# Nanobody side chains at the surface of a winged helix-turn-helix protein

A tryptophan in the N-terminal loop marks this site on the target, a winged helix-turn-helix domain-containing protein from Bacillales. The binder is a 126-residue nanobody, numbered sequentially along its chain. All structures and effects come from computation, and none is measured experimentally.

Target sequence: IWPHSEEEDEPSLQLYRLLRSLSEKSRLRILHFLRSEPRTFIEVVRHLGISKGITHDHIFNLRCAGLLNVHVVGETVSTYSLRVERIQQIEQGLFDYLGMNPSRLSIPVNEIV

Starting nanobody: QVQLVESGGGLVQAGGSLRLSCAASGRTSSIDFMGWFRQAQGKEREFVATIDLSDGGTYYTNSVKGRFTISRDDATNTVYLQMNSLKPEDTAIYYCAAIEFSSSSSTRYFPPIHYWGQGTQVTVSS

Folding the sequences together gives this model.
């Protein structure tokens, strides 16, 4: 989740840490569940069908990856939603990491033999 | 661009208490998480506690639950680690850490940006 040292934070390690946060079935199911609307903690627990403790740990992992926004309703009820800005950043970052910017990868079609 | 300074370390007897402070300076408005790690001699750095600055949510490693409390003072950009019922195995260098997910200051493919303090020594004598 967090880096264990202040080593140079090179692009492959950045991608590796992100993918580790996503490499869990329950966390992927949480993200998918949140695609249409914010959900409460209890709604996520019910959707996953697992313990509250495990669900809490998954939500914490996704929060530490910057993938979730949290809104507190009243004093005690939290709702979770996808952090759209982070998802857009990840999308652009992946293209840049692989050198696949669509505008830079355009290939003229009429010059093929 | 963000600097973290720890203080409050020292020598304490087993069963005692100590409070660590971490003051953040620089462009602190973009920090999303602050937390504490520790490194005992000959071991890898391990997670201790963190606080999500957006909602105040906290997380702890199992060995410190019920004994350590992380808190914050928004007015001073300072995070505290209250350590109670200290044991000799809590002896370590304690590092403050911060995470920034904002793209506004990043030139990297995949933020987050991580910041680390220089550490403060905590020694628990038996």
């Amino acid at each position: 989740i967090w880096p264990h040292s202040e080593e140079e934070d090179e692009p492959s390690l950045q991608l590796y840490r992100l993918l580790r946060s996503l490499s869990e079935k329950s966390r992927l199911r949480i993200l998918h569940f949140l695609r249409s609307e914010p959900r409460t903690f209890i709604e996520v627990v019910r959707h996953l069908g697992i313990s509250k403790g495990i669900t809490h740990d998954h939500i914490f992992n996704l929060r530490c990856a910057g993938l979730l926004n949290v809104h507190v309703v009243g004093e005690t009820v939290s709702t979770y939603s996808l952090r759209v800005e982070r998802i857009q950043q990840i999308e652009q970052g992946l293209f840049d990491y692989l050198g696949m910017n669509p505008s830079r990868l355009s290939i003229p079609v009429n010059e093929i033999v | 661009q963000v600097q973290l300074v720890e203080s409050g370390g020292g020598l304490v007897q087993a069963g005692g208490s100590l409070r660590l402070s971490c003051a953040a300076s620089g462009r602190t408005s973009s920090i999303d998480f602050m937390g504490w790690f520790r490194q005992a001699q000959g071991k890898e750095r391990e997670f201790v506690a963190t606080i999500d600055l957006s909602d105040g949510g906290t997380y702890y490693t199992n060995s410190v639950k019920g004994r350590f409390t992380i808190s914050r003072d928004d007015a001073t950009n300072t995070v505290y680690l209250q350590m109670n019922s200290l044991k000799p195995e809590d002896t370590a260098i304690y590092y403050c850490a911060a995470i920034e997910f904002s793209s506004s200051s990043s030139t990297r493919y995949f933020p987050p940006i991580h910041y680390w303090g220089q550490g403060t020594q905590v020694t628990v004598s038996s």

Initially, binder F33, F37, A97 and I99 surround that tryptophan, target W2. CDR2 faces target H56, F60 and R63, while CDR3 reaches a helical patch that includes L15, L18, L94 and Y97. Each variant makes its swaps in the best design so far and is compared with it.

## The CDR2 and CDR3 faces

Combining T50S and Y59W in CDR2 is predicted to be damaging. Both original residues rest against target F60, and Y59 also meets H56. The variant has no reliable pose, so the effects of the smaller serine and bulkier tryptophan cannot be separated.

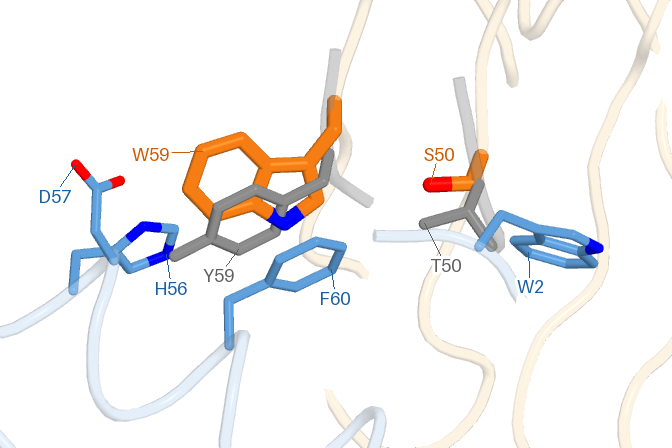
Y59W and T50S near target W2, H56, D57 and F60, with old side chains gray, new ones orange and target residues blue. Here and below, any dashes link polar atoms that lie close in one sampled model; the text counts only contacts that most of the models share.

The CDR3 pair F101E and Y109N is predicted to be damaging. Binder F101 covers target C64, A65 and G66, and Y109 lies against P11, D96 and Y97. No convincing pose forms, perhaps because polar groups replace both rings.

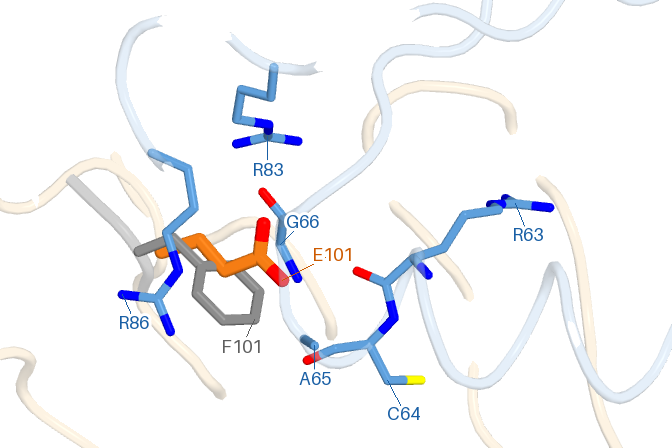
F101E near target C64, A65 and G66, with the variant laid onto the earlier pose.

H114S, late in CDR3, is predicted to be strongly advantageous and is carried forward. The histidine touches target P3, whereas serine has no consistent partner. The pose shifts: binder R108 gains a backbone hydrogen bond to target R86, Y109 reaches Q14 and F37 reaches H4. Salt bridges from binder D32 and R108 disappear, as does A97's contact with target W2. Removing the ring may let the nanobody settle more favorably.

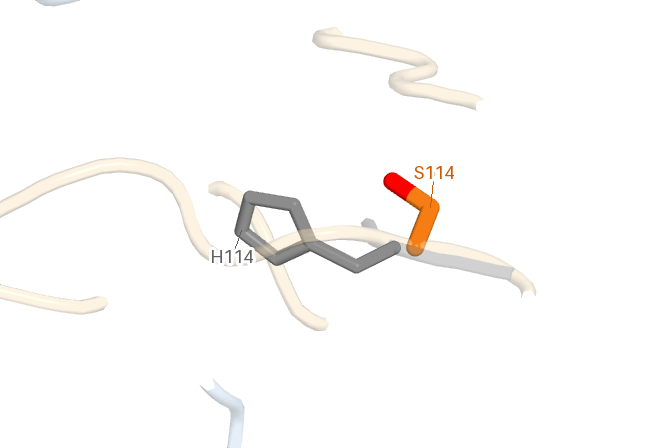
H114S, with the old binder laid onto the new pose and no target residue close enough to draw.

For S54N in CDR2 with F110H in CDR3, the predicted effect is damaging. Asparagine keeps the contact with target V70 but loses serine's hydrogen bond to R63. Binder F110 now spans the target's N-terminal loop, R17, L18, C64 and A65, of which histidine retains only R17. The smaller, more polar ring may cover this surface poorly.

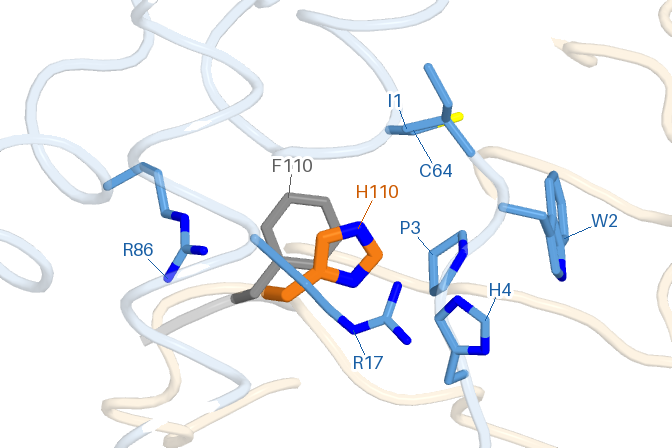
F110H near target P3, H4, R17 and C64.

Y59V with the CDR3 swap P111E is predicted to be severely damaging. Binder Y59 hydrogen-bonds to target H56 and leans on F60, while P111 touches A65 and R86. With the aromatic ring and the proline's backbone constraint both gone, the pose is uncertain.

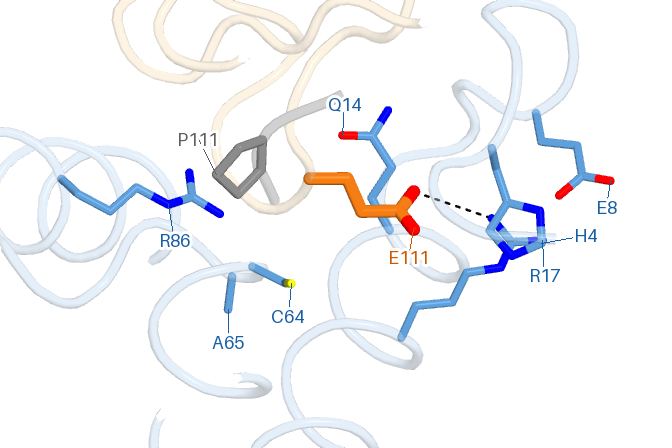
P111E near target A65 and R86.

Pairing G57K in CDR2 with P111L is predicted to be damaging. Like glycine, lysine only grazes target H56. Leucine exchanges the proline's partners, target A65 and R86, for P3, Q14 and R17, and the pose shifts. Binder F110 gains contacts, but Y109 leaves target P11 and Y97, and R108 loses its backbone bond to R86. This rearrangement may account for the cost.

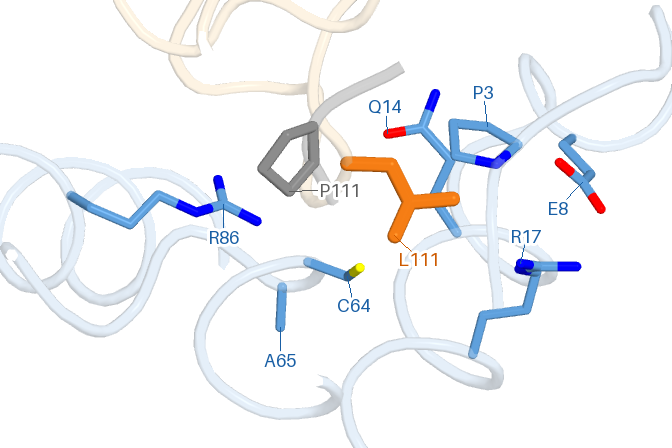
P111L near target P3, Q14, R17, A65 and R86.

S54A together with Y109F is predicted to be advantageous, and both swaps join H114S. Alanine stays on target V70 without the hydrogen bond to R63. Phenylalanine gives up target P11, adds L18 and L94, and gains a backbone hydrogen bond to Q14. Binder R108 recovers its salt bridge with target D9. A ring without a hydroxyl plausibly suits this leucine-rich patch, although neither swap is tested alone.

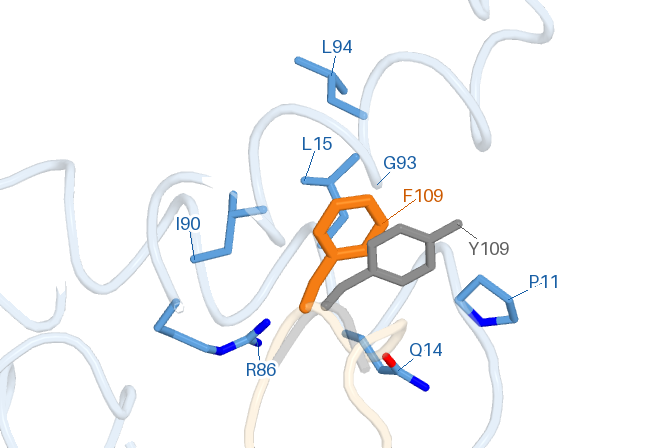
Y109F near target Q14, L15, G93 and L94.

## Around target W2, F60 and the helical patch

The prediction for Y59R with I113R in CDR3 is severely damaging. R59 keeps target F60 but loses H56, and R113 fails to hold isoleucine's contact with W2. The binder's R108 salt bridge and F109 backbone bond to target Q14 also disappear. Charged side chains may be poor replacements at these largely nonpolar contacts.

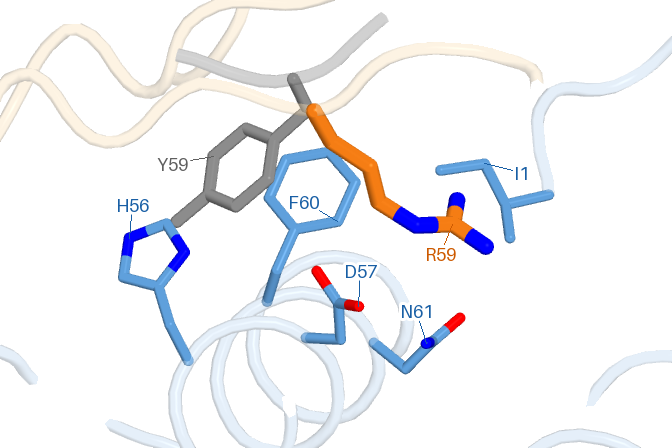
Y59R near target H56, D57 and F60.

F101L with I113N is predicted to be damaging. Leucine remains against target R63 and trades G66 for C64, while asparagine loses W2. Since both polar replacements for binder I113 release the tryptophan, that loss is a plausible shared cause.

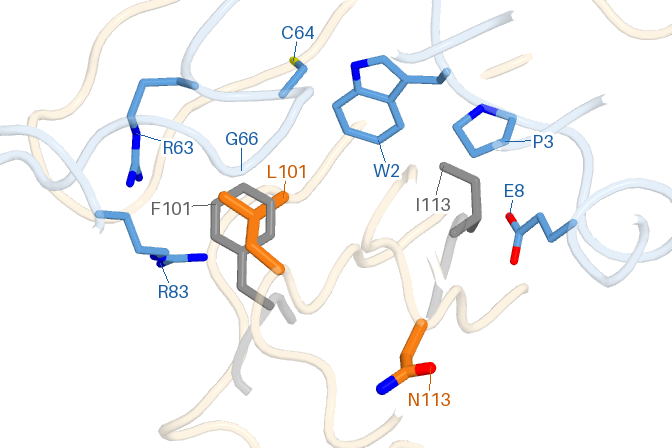
F101L and I113N near target W2, R63, C64 and G66.

Together, F101W and P111L are predicted to be highly damaging. Tryptophan leaves target R63 and spreads over C64, A65, G66 and R83. Leucine loses the proline's contact with A65, and binder R108 loses its salt bridge. The broader contact at position 101 apparently cannot offset the changes further along CDR3.

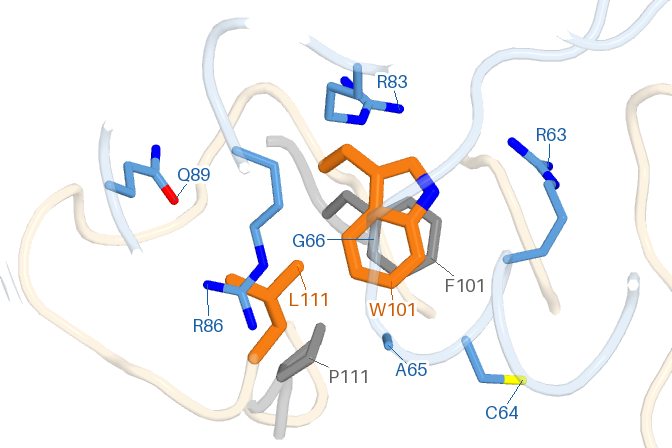
F101W and P111L near target C64, A65, G66 and R83.

A variant carrying Y59V and F109W is predicted to be damaging. Tryptophan keeps all of phenylalanine's partners and adds target I90, although neighboring binder F110 leaves L18. Valine holds target F60 but not H56, which binder T58 now hydrogen-bonds through the backbone. Either reduced coverage at 59 or crowding at 109 could be responsible.

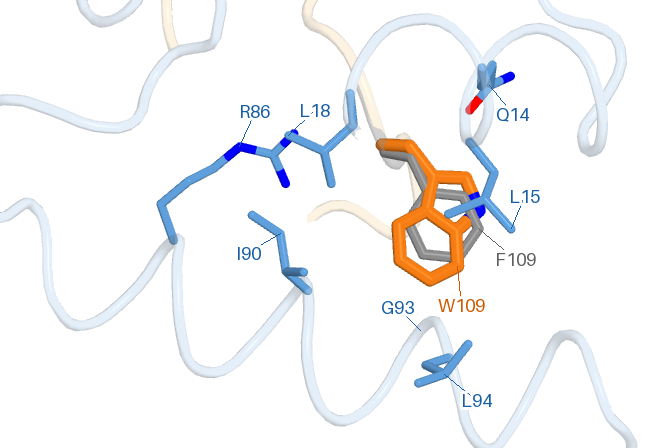
F109W near target L15, L18, I90 and L94.

F33L, in CDR1, is predicted to be tolerated, with no clear gain, and is not kept. Phenylalanine contacts target W2, F60, R63 and C64, whereas leucine only brushes the last three. Binder F37, T50 and I99 also leave W2. New contacts, including binder F37 with target P3 and H4, may compensate.

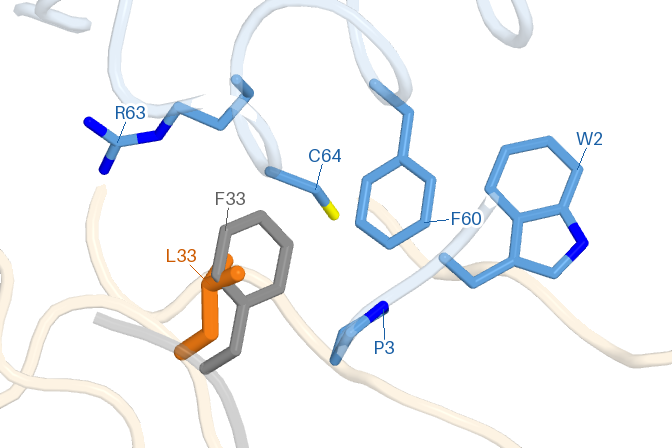
F33L near target W2, F60, R63 and C64.

Y59F with F110W is predicted to be tolerated but neutral, leaving the best design so far unchanged. F59 loses target H56, keeps F60 and adds I1. W110 retains target R17, L18 and A65, trading Q14 for S21 and C64. Both positions remain aromatic, which may preserve similar coverage.

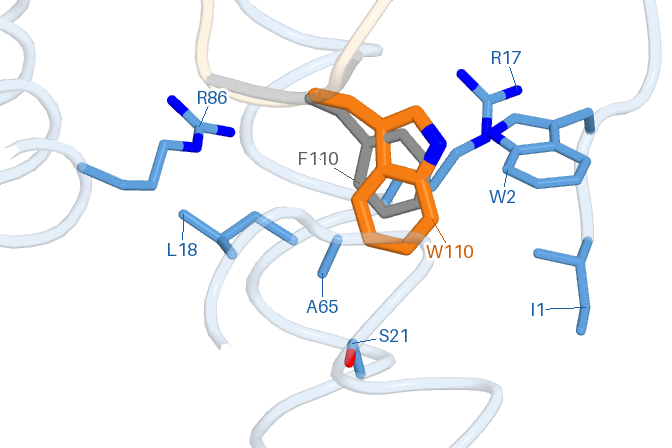
F110W near target R17, L18, S21 and A65.

On its own, F110T is predicted to be damaging. Threonine hydrogen-bonds to target S5 and still touches R17 and L18, but loses Q14 and A65. The new bond seems insufficient to replace a broad ring.

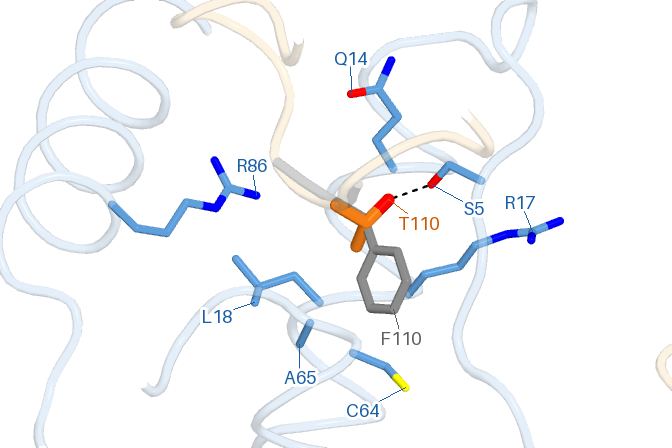
F110T near target S5, Q14, R17, L18 and A65.

The single swap F33E is predicted to be severely damaging and yields no dependable pose. It puts a carboxylate where phenylalanine lies among target W2, F60, R63 and C64. Burying that charge is probably costly despite the nearby arginine.

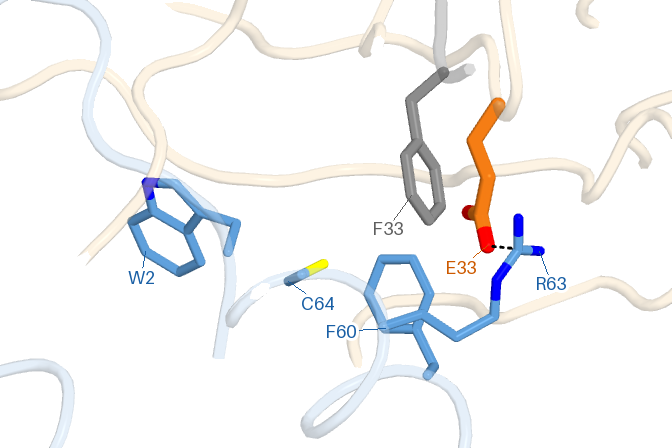
F33E near target W2, F60, R63 and C64.

Y59E with S106T in CDR3 is predicted to be tolerated, without improvement, and is not retained. Glutamate keeps target F60, loses H56 and approaches the like charge of D57. Threonine has only a faint hold on serine's partner, target Q89. The contacts do not explain why these changes cost so little.

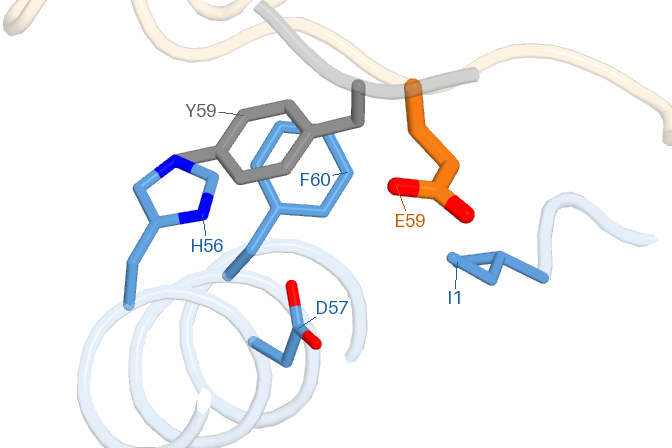
Y59E near target H56, D57 and F60.

Combining F33E with F109P is predicted to be severely damaging, with no credible pose. Proline removes the ring from the target's leucine patch and constrains a backbone that hydrogen-bonds to Q14 and R86. Because F33E alone has a similar outcome, proline's contribution is unknown.

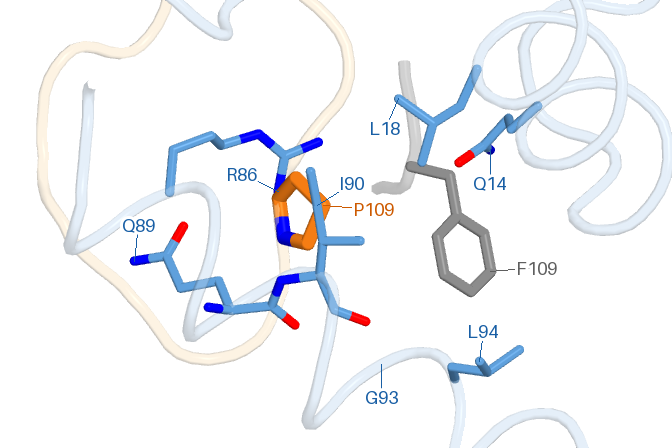
F109P near target Q14, L18, R86 and L94, with the variant laid onto the earlier pose.

T50S paired with S106Q is predicted to be advantageous, and both are carried forward. S50 keeps target W2 and releases F60, while Q106 has no lasting contact in place of Q89. Binder T58 gains a backbone hydrogen bond to target H56 and Y59 reaches D57, although A54 leaves V70. CDR2 may seat better, but neither swap can take sole credit.

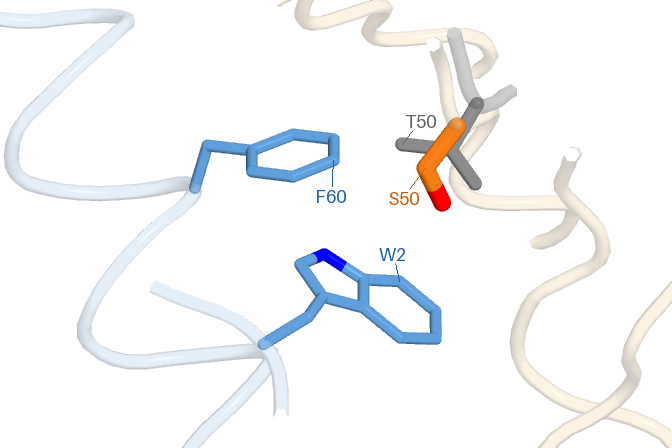
T50S near target W2 and F60.

In CDR1, D32N with F33S is predicted to be highly damaging, and the pose becomes unreliable. Binder D32 only skims target R63, whereas F33 lies centrally against W2, F60, R63 and C64. Losing the nonpolar side chain at 33 is the likelier cause.

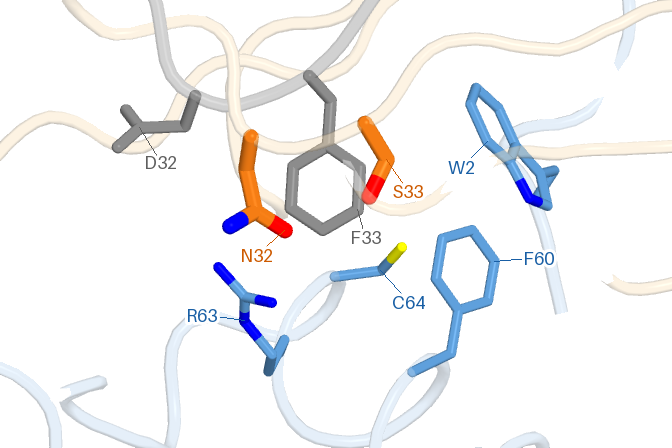
F33S and D32N near target W2, F60, R63 and C64.

## The complete interface

The best design overall carries T50S, S54A, S106Q, Y109F and H114S. Its modelled interface is confident, and it is predicted to be much better than the starting nanobody.

Final sequence: QVQLVESGGGLVQAGGSLRLSCAASGRTSSIDFMGWFRQAQGKEREFVASIDLADGGTYYTNSVKGRFTISRDDATNTVYLQMNSLKPEDTAIYYCAAIEFSSSSQTRFFPPISYWGQGTQVTVSS

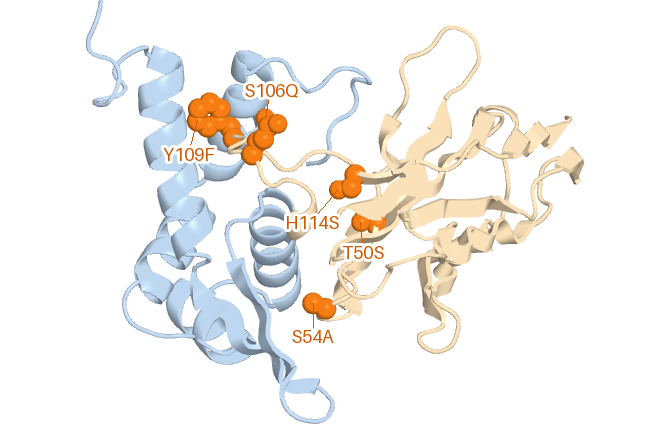
The final complex, with the target pale blue, the binder pale orange and side chains that differ from the start as orange spheres.

The predictions favor a largely nonpolar surround for target W2, supplied by binder F33, F37, F47, I99 and I113 alongside S50. Position 33 accepts phenylalanine or leucine. The target's L15, L18, L94 and Y97 patch suits phenylalanine at binder 109, with backbone hydrogen bonds to Q14 and R86. Binder 110 favors a large aromatic side chain against target R17 and L18.

Binder Y59 covers target F60, though variants with phenylalanine or glutamate there are tolerated. Salt bridges join binder D52 to target R63 and binder R108 to target D9. At binder 114, serine is strongly favored over histidine despite making no steady contact.

The predictions argue against charged or small polar residues at binder 33 and against threonine at 110. They also discourage polar replacements for I113 and changes to F101 or P111, although that evidence comes only from paired swaps.